# Side-chain substitutions in a minibinder against a phosphate ABC transporter substrate-binding protein

The starting design was a 72-residue minibinder that lay with both of its helices against a phosphate ABC transporter substrate-binding protein. All structures and binding outcomes described here were computed, and none was tested by experiment.

Target sequence: MNKLLLTLVLCVLTSYPAYAGDIVVIVNQSNSTAELSQRDLIDLYMGKNLAFPDGDSADTYDLDMGSEVREHFYRSLVNKSVAQVNAYWARLLFTGRVKPPKEVTDSRAIIELVRTNPSAIGYIDSNYLDATVKEVYRIH

Starting binder sequence: DDDDDDDEELRKRYEEALEYMMRQFLKAVRVVIRILESGGADEEKVARAFAELLEQYLFMRDLLEEMRRKLQ

Predicted structure:
């Protein structure tokens, strides 16, 4: 890799653009969880826990690769790029214990899954939030 | 017997991890292609997409090397 390409990559890595909108974490309206702590959310999304605080199982969803919302979510929550999260999951799959969150297309798809699945948890652009789902965490 | 099962299990786990990283790499390639096809001249977005692709490649390369060492 020549010096120009390396310099360009380093400049991009040091000037990461900020996502301007809020991200909200949502669960089904019937879910007994009113709020999640940051630790609870990390534990669910990084595969350290498979259940909500009440003991009911959690189905985690991700936005697809290339989503700025997904990049902001993981950067804010665990200070990792999506590539670093993918590498984390590759290692965790290697141990054979858990599976990564299921990828879906966009915020509206996550809302539909959460609305119809009592076990679902997802994150969305706050601009899509509506009353059919329940907010349990917010990233500014 | 048990050793044979452990070796086969280890091979399967490396194959699953490698397959996962290959899928993520191909997704990163598709992101780059989508940005280039948009016709925009947003150089920062293009550079970020290539940086993500490079990072995915480096992790995949490291996994391949680890697999090679462990399964010799």
């Amino acid at each position: 890799m020549n010096k120009l390409l390396l310099t360009l990559v380093l400049c991009v890595l040091t000037s990461y653009p900020a996502y301007a909108g809020d991200i909200v974490v949502i669960v089904n309206q019937s879910n007994s969880t009113a709020e999640l702590s940051q630790r609870d959310l990390i534990d669910l999304y990084m595969g350290k826990n498979l259940a909500f605080p009440d003991g009911d199982s959690a189905d985690t969803y991700d936005l697809d690769m290339g989503s700025e919302v997904r990049e902001h979510f993981y950067r804010s929550l665990v200070n990792k790029s999506v590539a670093q999260v993918n590498a984390y999951w590759a290692r965790l799959l290697f141990t054979g214990r858990v599976k990564p969150p299921k990828e879906v297309t966009d915020s509206r798809a996550i809302i539909e899954l959460v609305r119809t699945n009592p076990s679902a948890i997802g994150y969305i652009d706050s601009n899509y939030l509506d009353a059919t789902v329940k907010e349990v965490y917010r990233i500014h | 017997d048990d050793d044979d099962d452990d070796d086969e299990e280890l091979r399967k786990r490396y194959e699953e991890a490698l397959e996962y990283m290959m899928r993520q790499f191909l997704k990163a390639v598709r992101v780059v292609i989508r940005i280039l096809e948009s016709g925009g001249a947003d150089e920062e977005k293009v550079a970020r997409a290539f940086a993500e692709l490079l990072e995915q490649y480096l992790f995949m390369r490291d996994l391949l090397e680890e697999m090679r060492r462990k399964l010799q």

On binder helix 1, L10, R13 and Y14 gathered around target F94, while A17, Y20, M21 and Q24 followed the target helix carrying N86 and A90. Binder K27 formed a salt bridge with target E103, and V31 rested on the target's M65–G66 loop. On binder helix 2, E55, Q56 and F59 met target A83, E66 paired with target R91, and E52 lay near target E71. Binder A47, R48 and L54 touched the target's N-terminal segment.

In each step, a script made one substitution in the incumbent, the best design up to that point, and the two were compared.

## 1. Q24L

Q24L was predicted to impair binding severely. Binder Q24, on helix 1, had packed against target N86, but the leucine variant could not be placed on the target with confidence. Replacing an amide with a hydrocarbon may have been unfavorable beside a polar asparagine, although no reliable structure was available to support this. The starting design remained the incumbent.

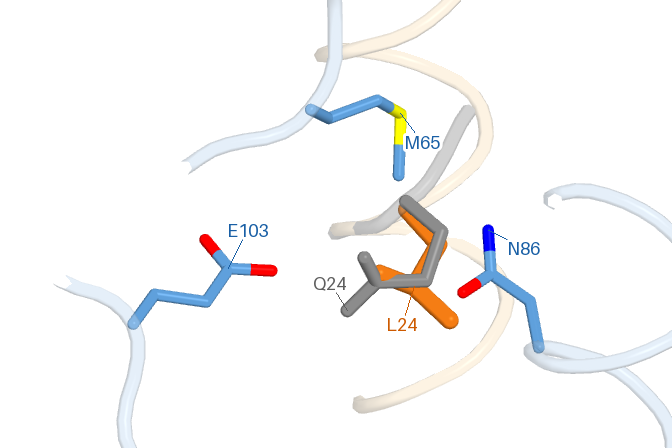
Q24L near target M65, N86 and E103, with the old side chain in gray, the new one in orange and target residues in blue. Only one of the repeated predictions is pictured each time, with dashes for its possible hydrogen bonds; the description keeps to bonds found in a majority of the models.

## 2. Y20F

Y20F produced tighter predicted binding than the incumbent and was carried forward. Both aromatic rings packed from helix 1 against target N86, W89, A90, L93 and P100, so the contacts alone did not explain the gain. This patch is largely nonpolar, and removing the hydroxyl may have avoided the cost of burying a polar group there.

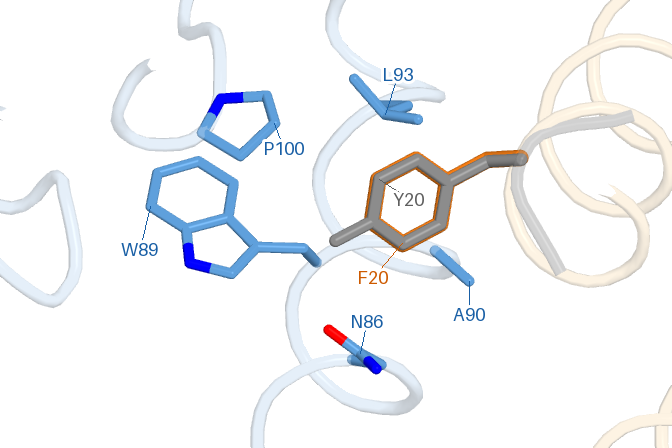
Y20F with target N86, W89, A90, L93 and P100.

## 3. Q24V

Q24V weakened modelled binding and was discarded. Valine kept the contact with target N86 and added one with M65. Elsewhere, binder M67 and K70 reached target F94, while binder A17 left target A90 and binder M21 left target N86. Like leucine, valine has no hydrogen-bonding side chain, which suggested that added nonpolar contact did not make up for the missing amide.

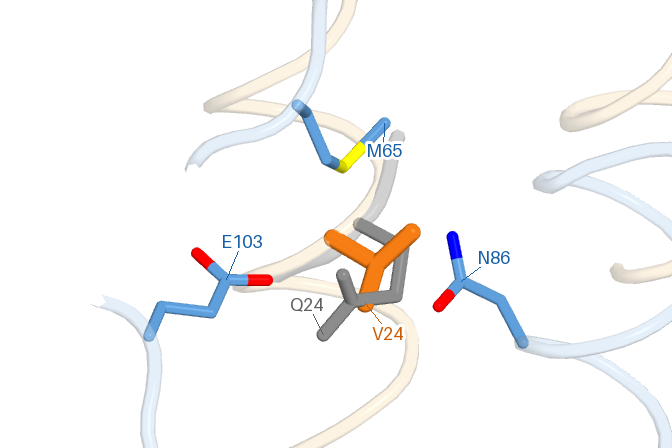
Q24V with target M65, N86 and E103.

## 4. E8A

E8A was expected to make binding neither stronger nor weaker. Neither glutamate nor alanine at this position, early in binder helix 1, made sustained contact with the target, which probably explained why the charge was dispensable. The Y20F design remained the incumbent.

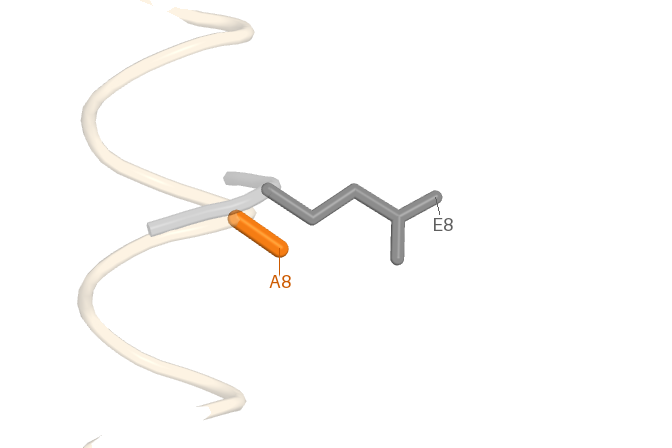
E8A, with no target residue close enough to be drawn.

## 5. E52K

In the computational screen, E52K was predicted to strengthen binding. Binder E52, on helix 2, had placed a negative charge close to target E71. Lysine instead packed against E71 and formed a salt bridge with target E68. The gain most likely came from turning repulsion into attraction at this acidic patch, and Y20F/E52K became the incumbent.

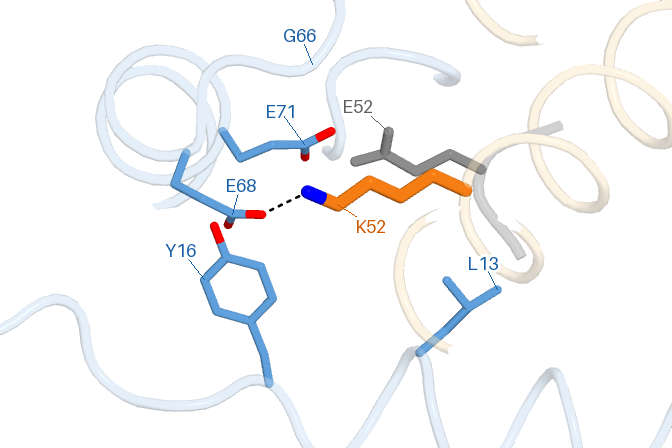
E52K with target E68 and E71, and nearby L13, Y16 and G66.

## 6. F59L

Variant F59L behaved as an improved binder in the predictions. On helix 2, phenylalanine had covered target A83, Q84 and A87, whereas leucine touched only A83 and Q84. Farther along the helix, binder L63 gained target A87 and A90, and binder M67 gained target F94. On helix 1, A17 lost target A90 and M21 lost target N86.

The smaller side chain may have let helix 2 settle closer to the target's alanine-rich surface. Y20F/E52K/F59L became the incumbent.

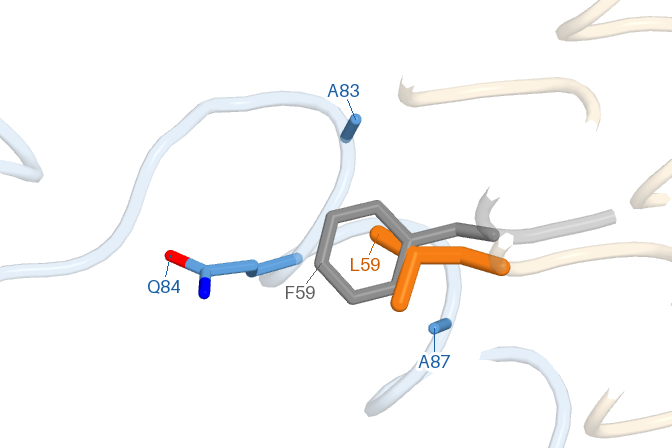
F59L with target A83, Q84 and A87.

## 7. L71I

L71I did not appreciably move predicted binding and was not adopted. At the far end of binder helix 2, neither leucine nor its isomer held a lasting contact with the target, so the change in branching apparently had little to act on.

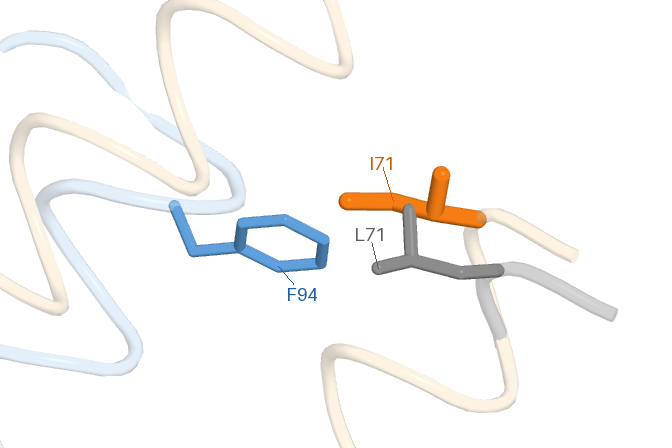
L71I with target F94.

## 8. F20T

F20T produced far looser predicted binding than the incumbent and was rejected. Threonine retained target L93 but lost N86, W89, A90 and P100. Binder M21 also lost target A87. New contacts appeared, including a hydrogen bond from binder Q24 to the backbone of target N86, but did not compensate. A short, polar side chain seemed unable to cover the surface that the ring had occupied.

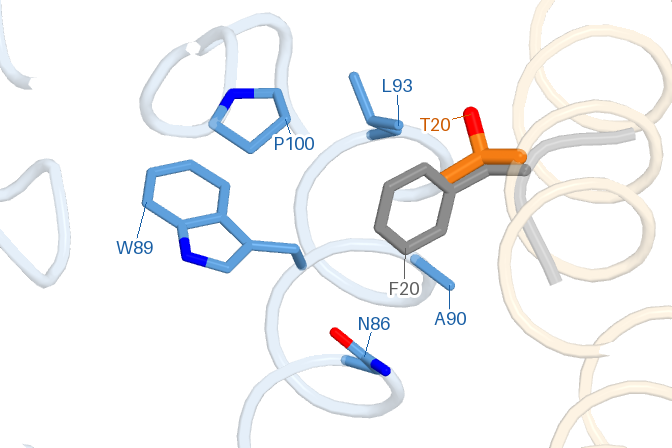
F20T with target N86, W89, A90, L93 and P100.

## 9. F20W

F20W left modelled binding essentially as it was. Tryptophan reached the same target residues as phenylalanine, namely N86, W89, A90, L93 and P100, although binder M21 lost target A87. The site appeared to accommodate a larger aromatic ring without rewarding it, and the incumbent kept F20.

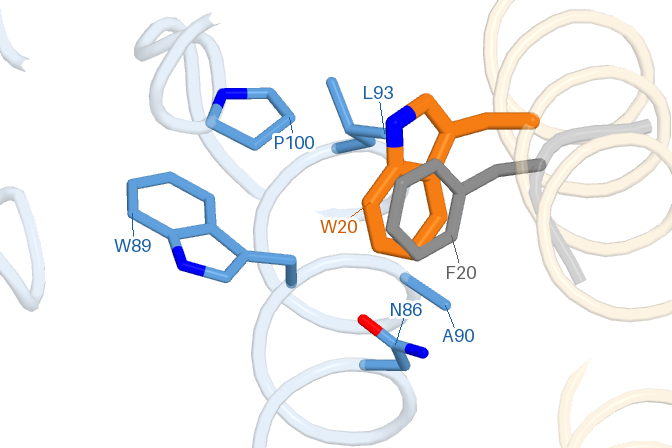
F20W with target N86, W89, A90, L93 and P100.

## 10. M21Y

M21Y was expected to make binding weaker and was set aside. Methionine, on helix 1, had packed against target A87 and A90, and tyrosine added N86. Binder A17 gained target A90 and F94, but binder L63 lost target A87. The contacts gave no clear cause, though a rigid ring may have fitted these small target residues less well than a flexible chain.

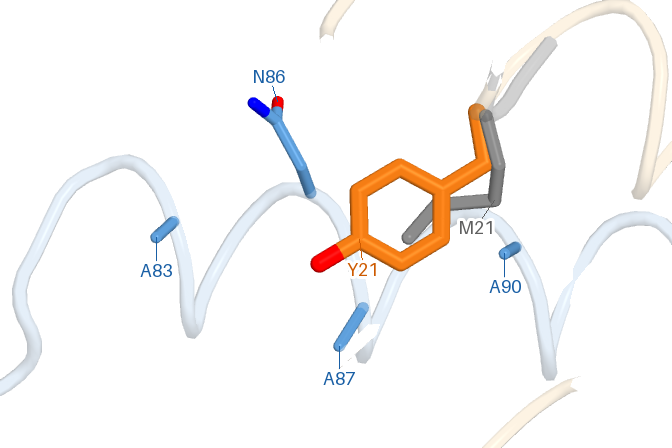
M21Y with target A83, N86, A87 and A90.

## 11. F20E

F20E was predicted to weaken binding greatly and was rejected. Like threonine, glutamate kept only target L93 from the patch covered by the ring. Binder M21 and L63 both lost target A87, and binder K52 no longer packed against target E71. Poor coverage, perhaps compounded by a charge against a nonpolar surface, was the likely cause.

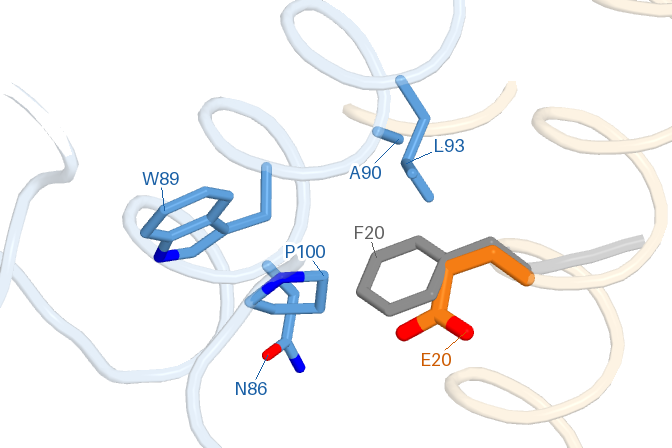
F20E with target N86, W89, A90, L93 and P100.

## 12. K27F

Variant K27F behaved as a compromised binder in the models. Lysine, on helix 1, had packed against target M65 and formed a salt bridge with E103. Phenylalanine lay against target D64 and M65 and could not pair with either acid. Binder Q24 picked up a hydrogen bond to target E103, but binder V31 lost target M65 and G66. Both the lost ion pair and the disturbed loop packing may have contributed, and K27 was kept.

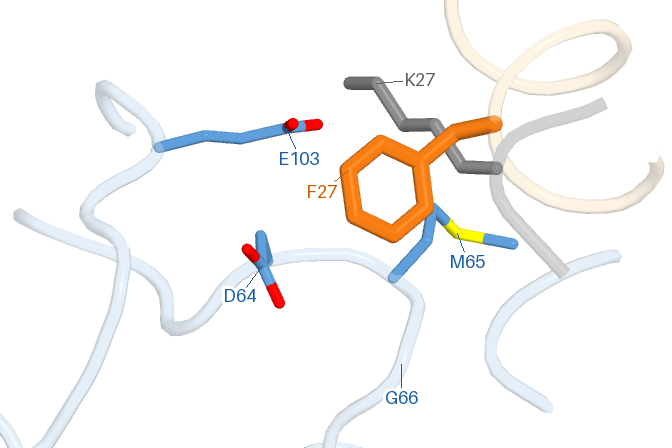
K27F with target D64, M65, G66 and E103.

## 13. K70E

K70E had little effect on predicted binding and was not adopted. Lysine and glutamate both packed against target F94 from near the end of binder helix 2. This contact probably relied on the aliphatic portion that the two side chains share, leaving the sign of the charge unimportant.

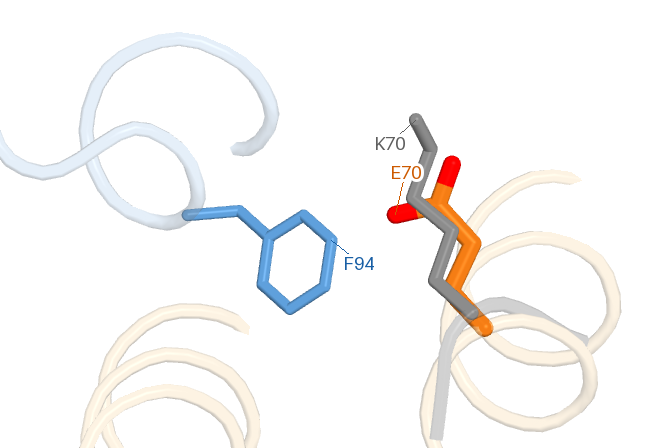
K70E with target F94.

## 14. A51I

A51I gave predicted binding comparable to that of the incumbent, which was retained. Alanine, on helix 2, had packed against target L13, whereas isoleucine only grazed target V12. Small shifts elsewhere included binder L59 taking over target A87 from binder L63. The added hydrophobic bulk apparently found no snug fit against the target's N-terminal segment.

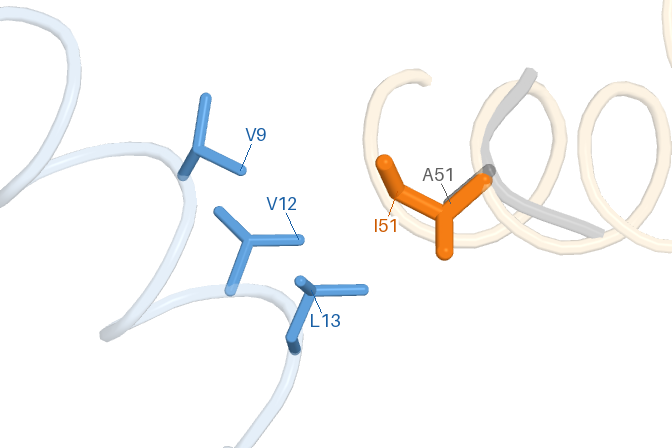
A51I with target V9, V12 and L13.

## 15. E16V

E16V left computed binding about the same and was not carried forward. Glutamate, on binder helix 1, had only brushed target L93, while valine packed against it. Although the pairing was chemically reasonable, a small contact at the edge of the nonpolar patch seemed insufficient to matter.

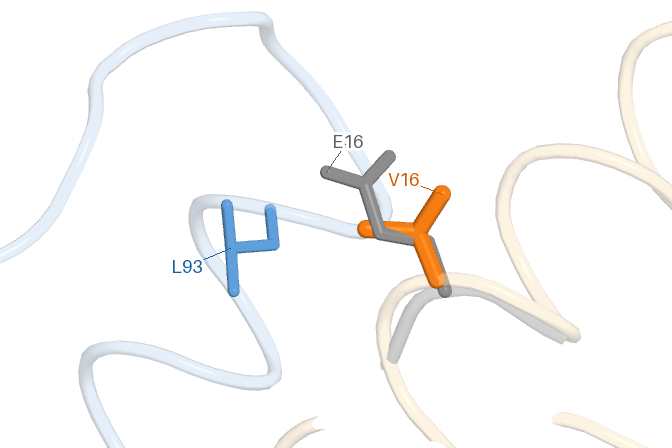
E16V with target L93.

## 16. Q24L

Q24L, now made in the Y20F/E52K/F59L incumbent, was expected to weaken binding, though less drastically than in step 1. Leucine packed against target M65 as well as N86, but binder F20 lost target N86, M21 lost target A87 and V31 lost target M65. Together with the valine result, this suggested that glutamine suited the polar surroundings and supported neighboring contacts better than an aliphatic residue did. Q24 was retained.

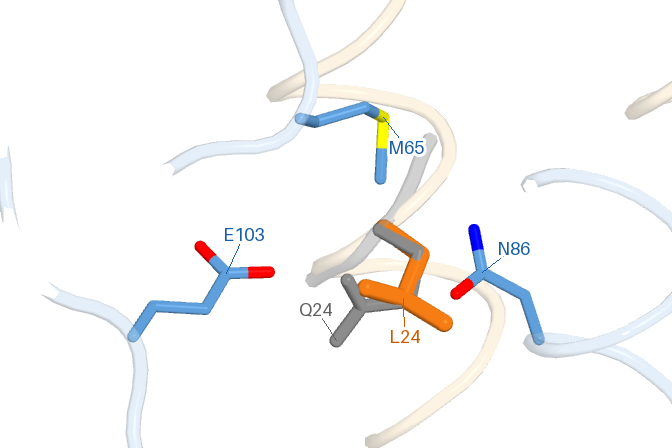
Q24L with target M65, N86 and E103.

## 17. E66S

E66S was predicted to leave binding roughly unchanged and was not adopted. Serine lost the salt bridge from helix 2 to target R91 and made no persistent contact of its own. Meanwhile, binder E9 paired with target R97, and binder A17 touched target A90. Either the original bridge contributed little or these new contacts offset its loss.

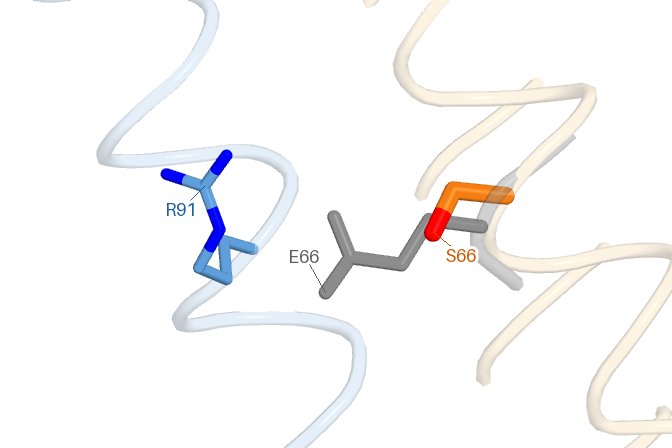
E66S with target R91.

## 18. R13L

Variant R13L was modelled as about equivalent to the incumbent and did not replace it. Arginine, on helix 1, had packed against target F94 and T95, and leucine kept only F94. Binder L10 lost target F94 and binder L63 lost target A87 and A90, while binder A17 and M21 gained target A90 and N86, respectively. The packing appeared to be redistributed without net benefit.

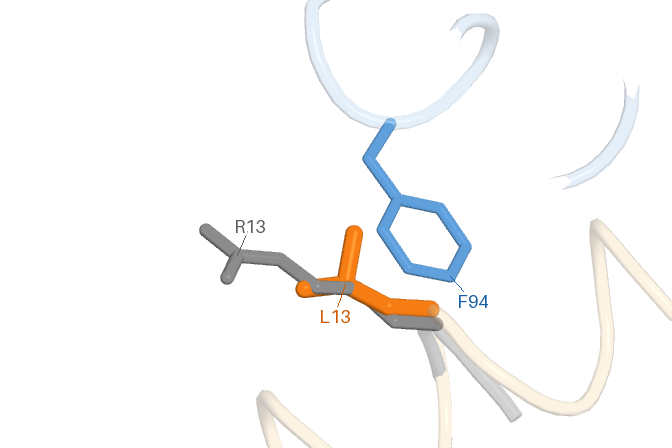
R13L with target F94, with the old binder laid onto the new pose.

## Final design and the target's preferences

The best design overall was Y20F/E52K/F59L. Its interface was modelled with confidence, and its predicted binding was far better than that of the starting design.

Final binder sequence: DDDDDDDEELRKRYEEALEFMMRQFLKAVRVVIRILESGGADEEKVARAFAKLLEQYLLMRDLLEEMRRKLQ

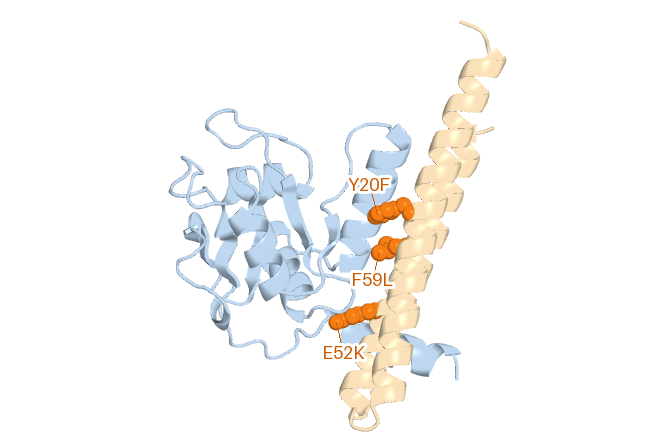
The final complex, with the target in pale blue, the binder in pale orange and the side chains that differ from the start as orange spheres.

The predictions favored an aromatic ring at binder position 20, covering target N86, W89, A90, L93 and P100. Phenylalanine outperformed tyrosine and was matched by tryptophan, whereas threonine and glutamate were strongly disfavored. Along the neighboring alanine-rich surface, leucine at binder position 59 and methionine at 21 were preferred to the aromatic residues compared with them. Binder L63 and M67 extended this packing toward target F94, but were not themselves varied.

Around that nonpolar center, the models favored polar and charged partners: glutamine at binder position 24 beside target N86, lysine at 27 opposite target E103, and lysine at 52 facing target E68 and E71. Individual substitutions at binder positions 8, 13, 16, 51, 66, 70 and 71 made little predicted difference.

On this computed evidence, the features to avoid were a small or charged residue at binder position 20, aliphatic replacements at 24, an acid at 52, and the aromatic bulk tested at 21, 27 and 59.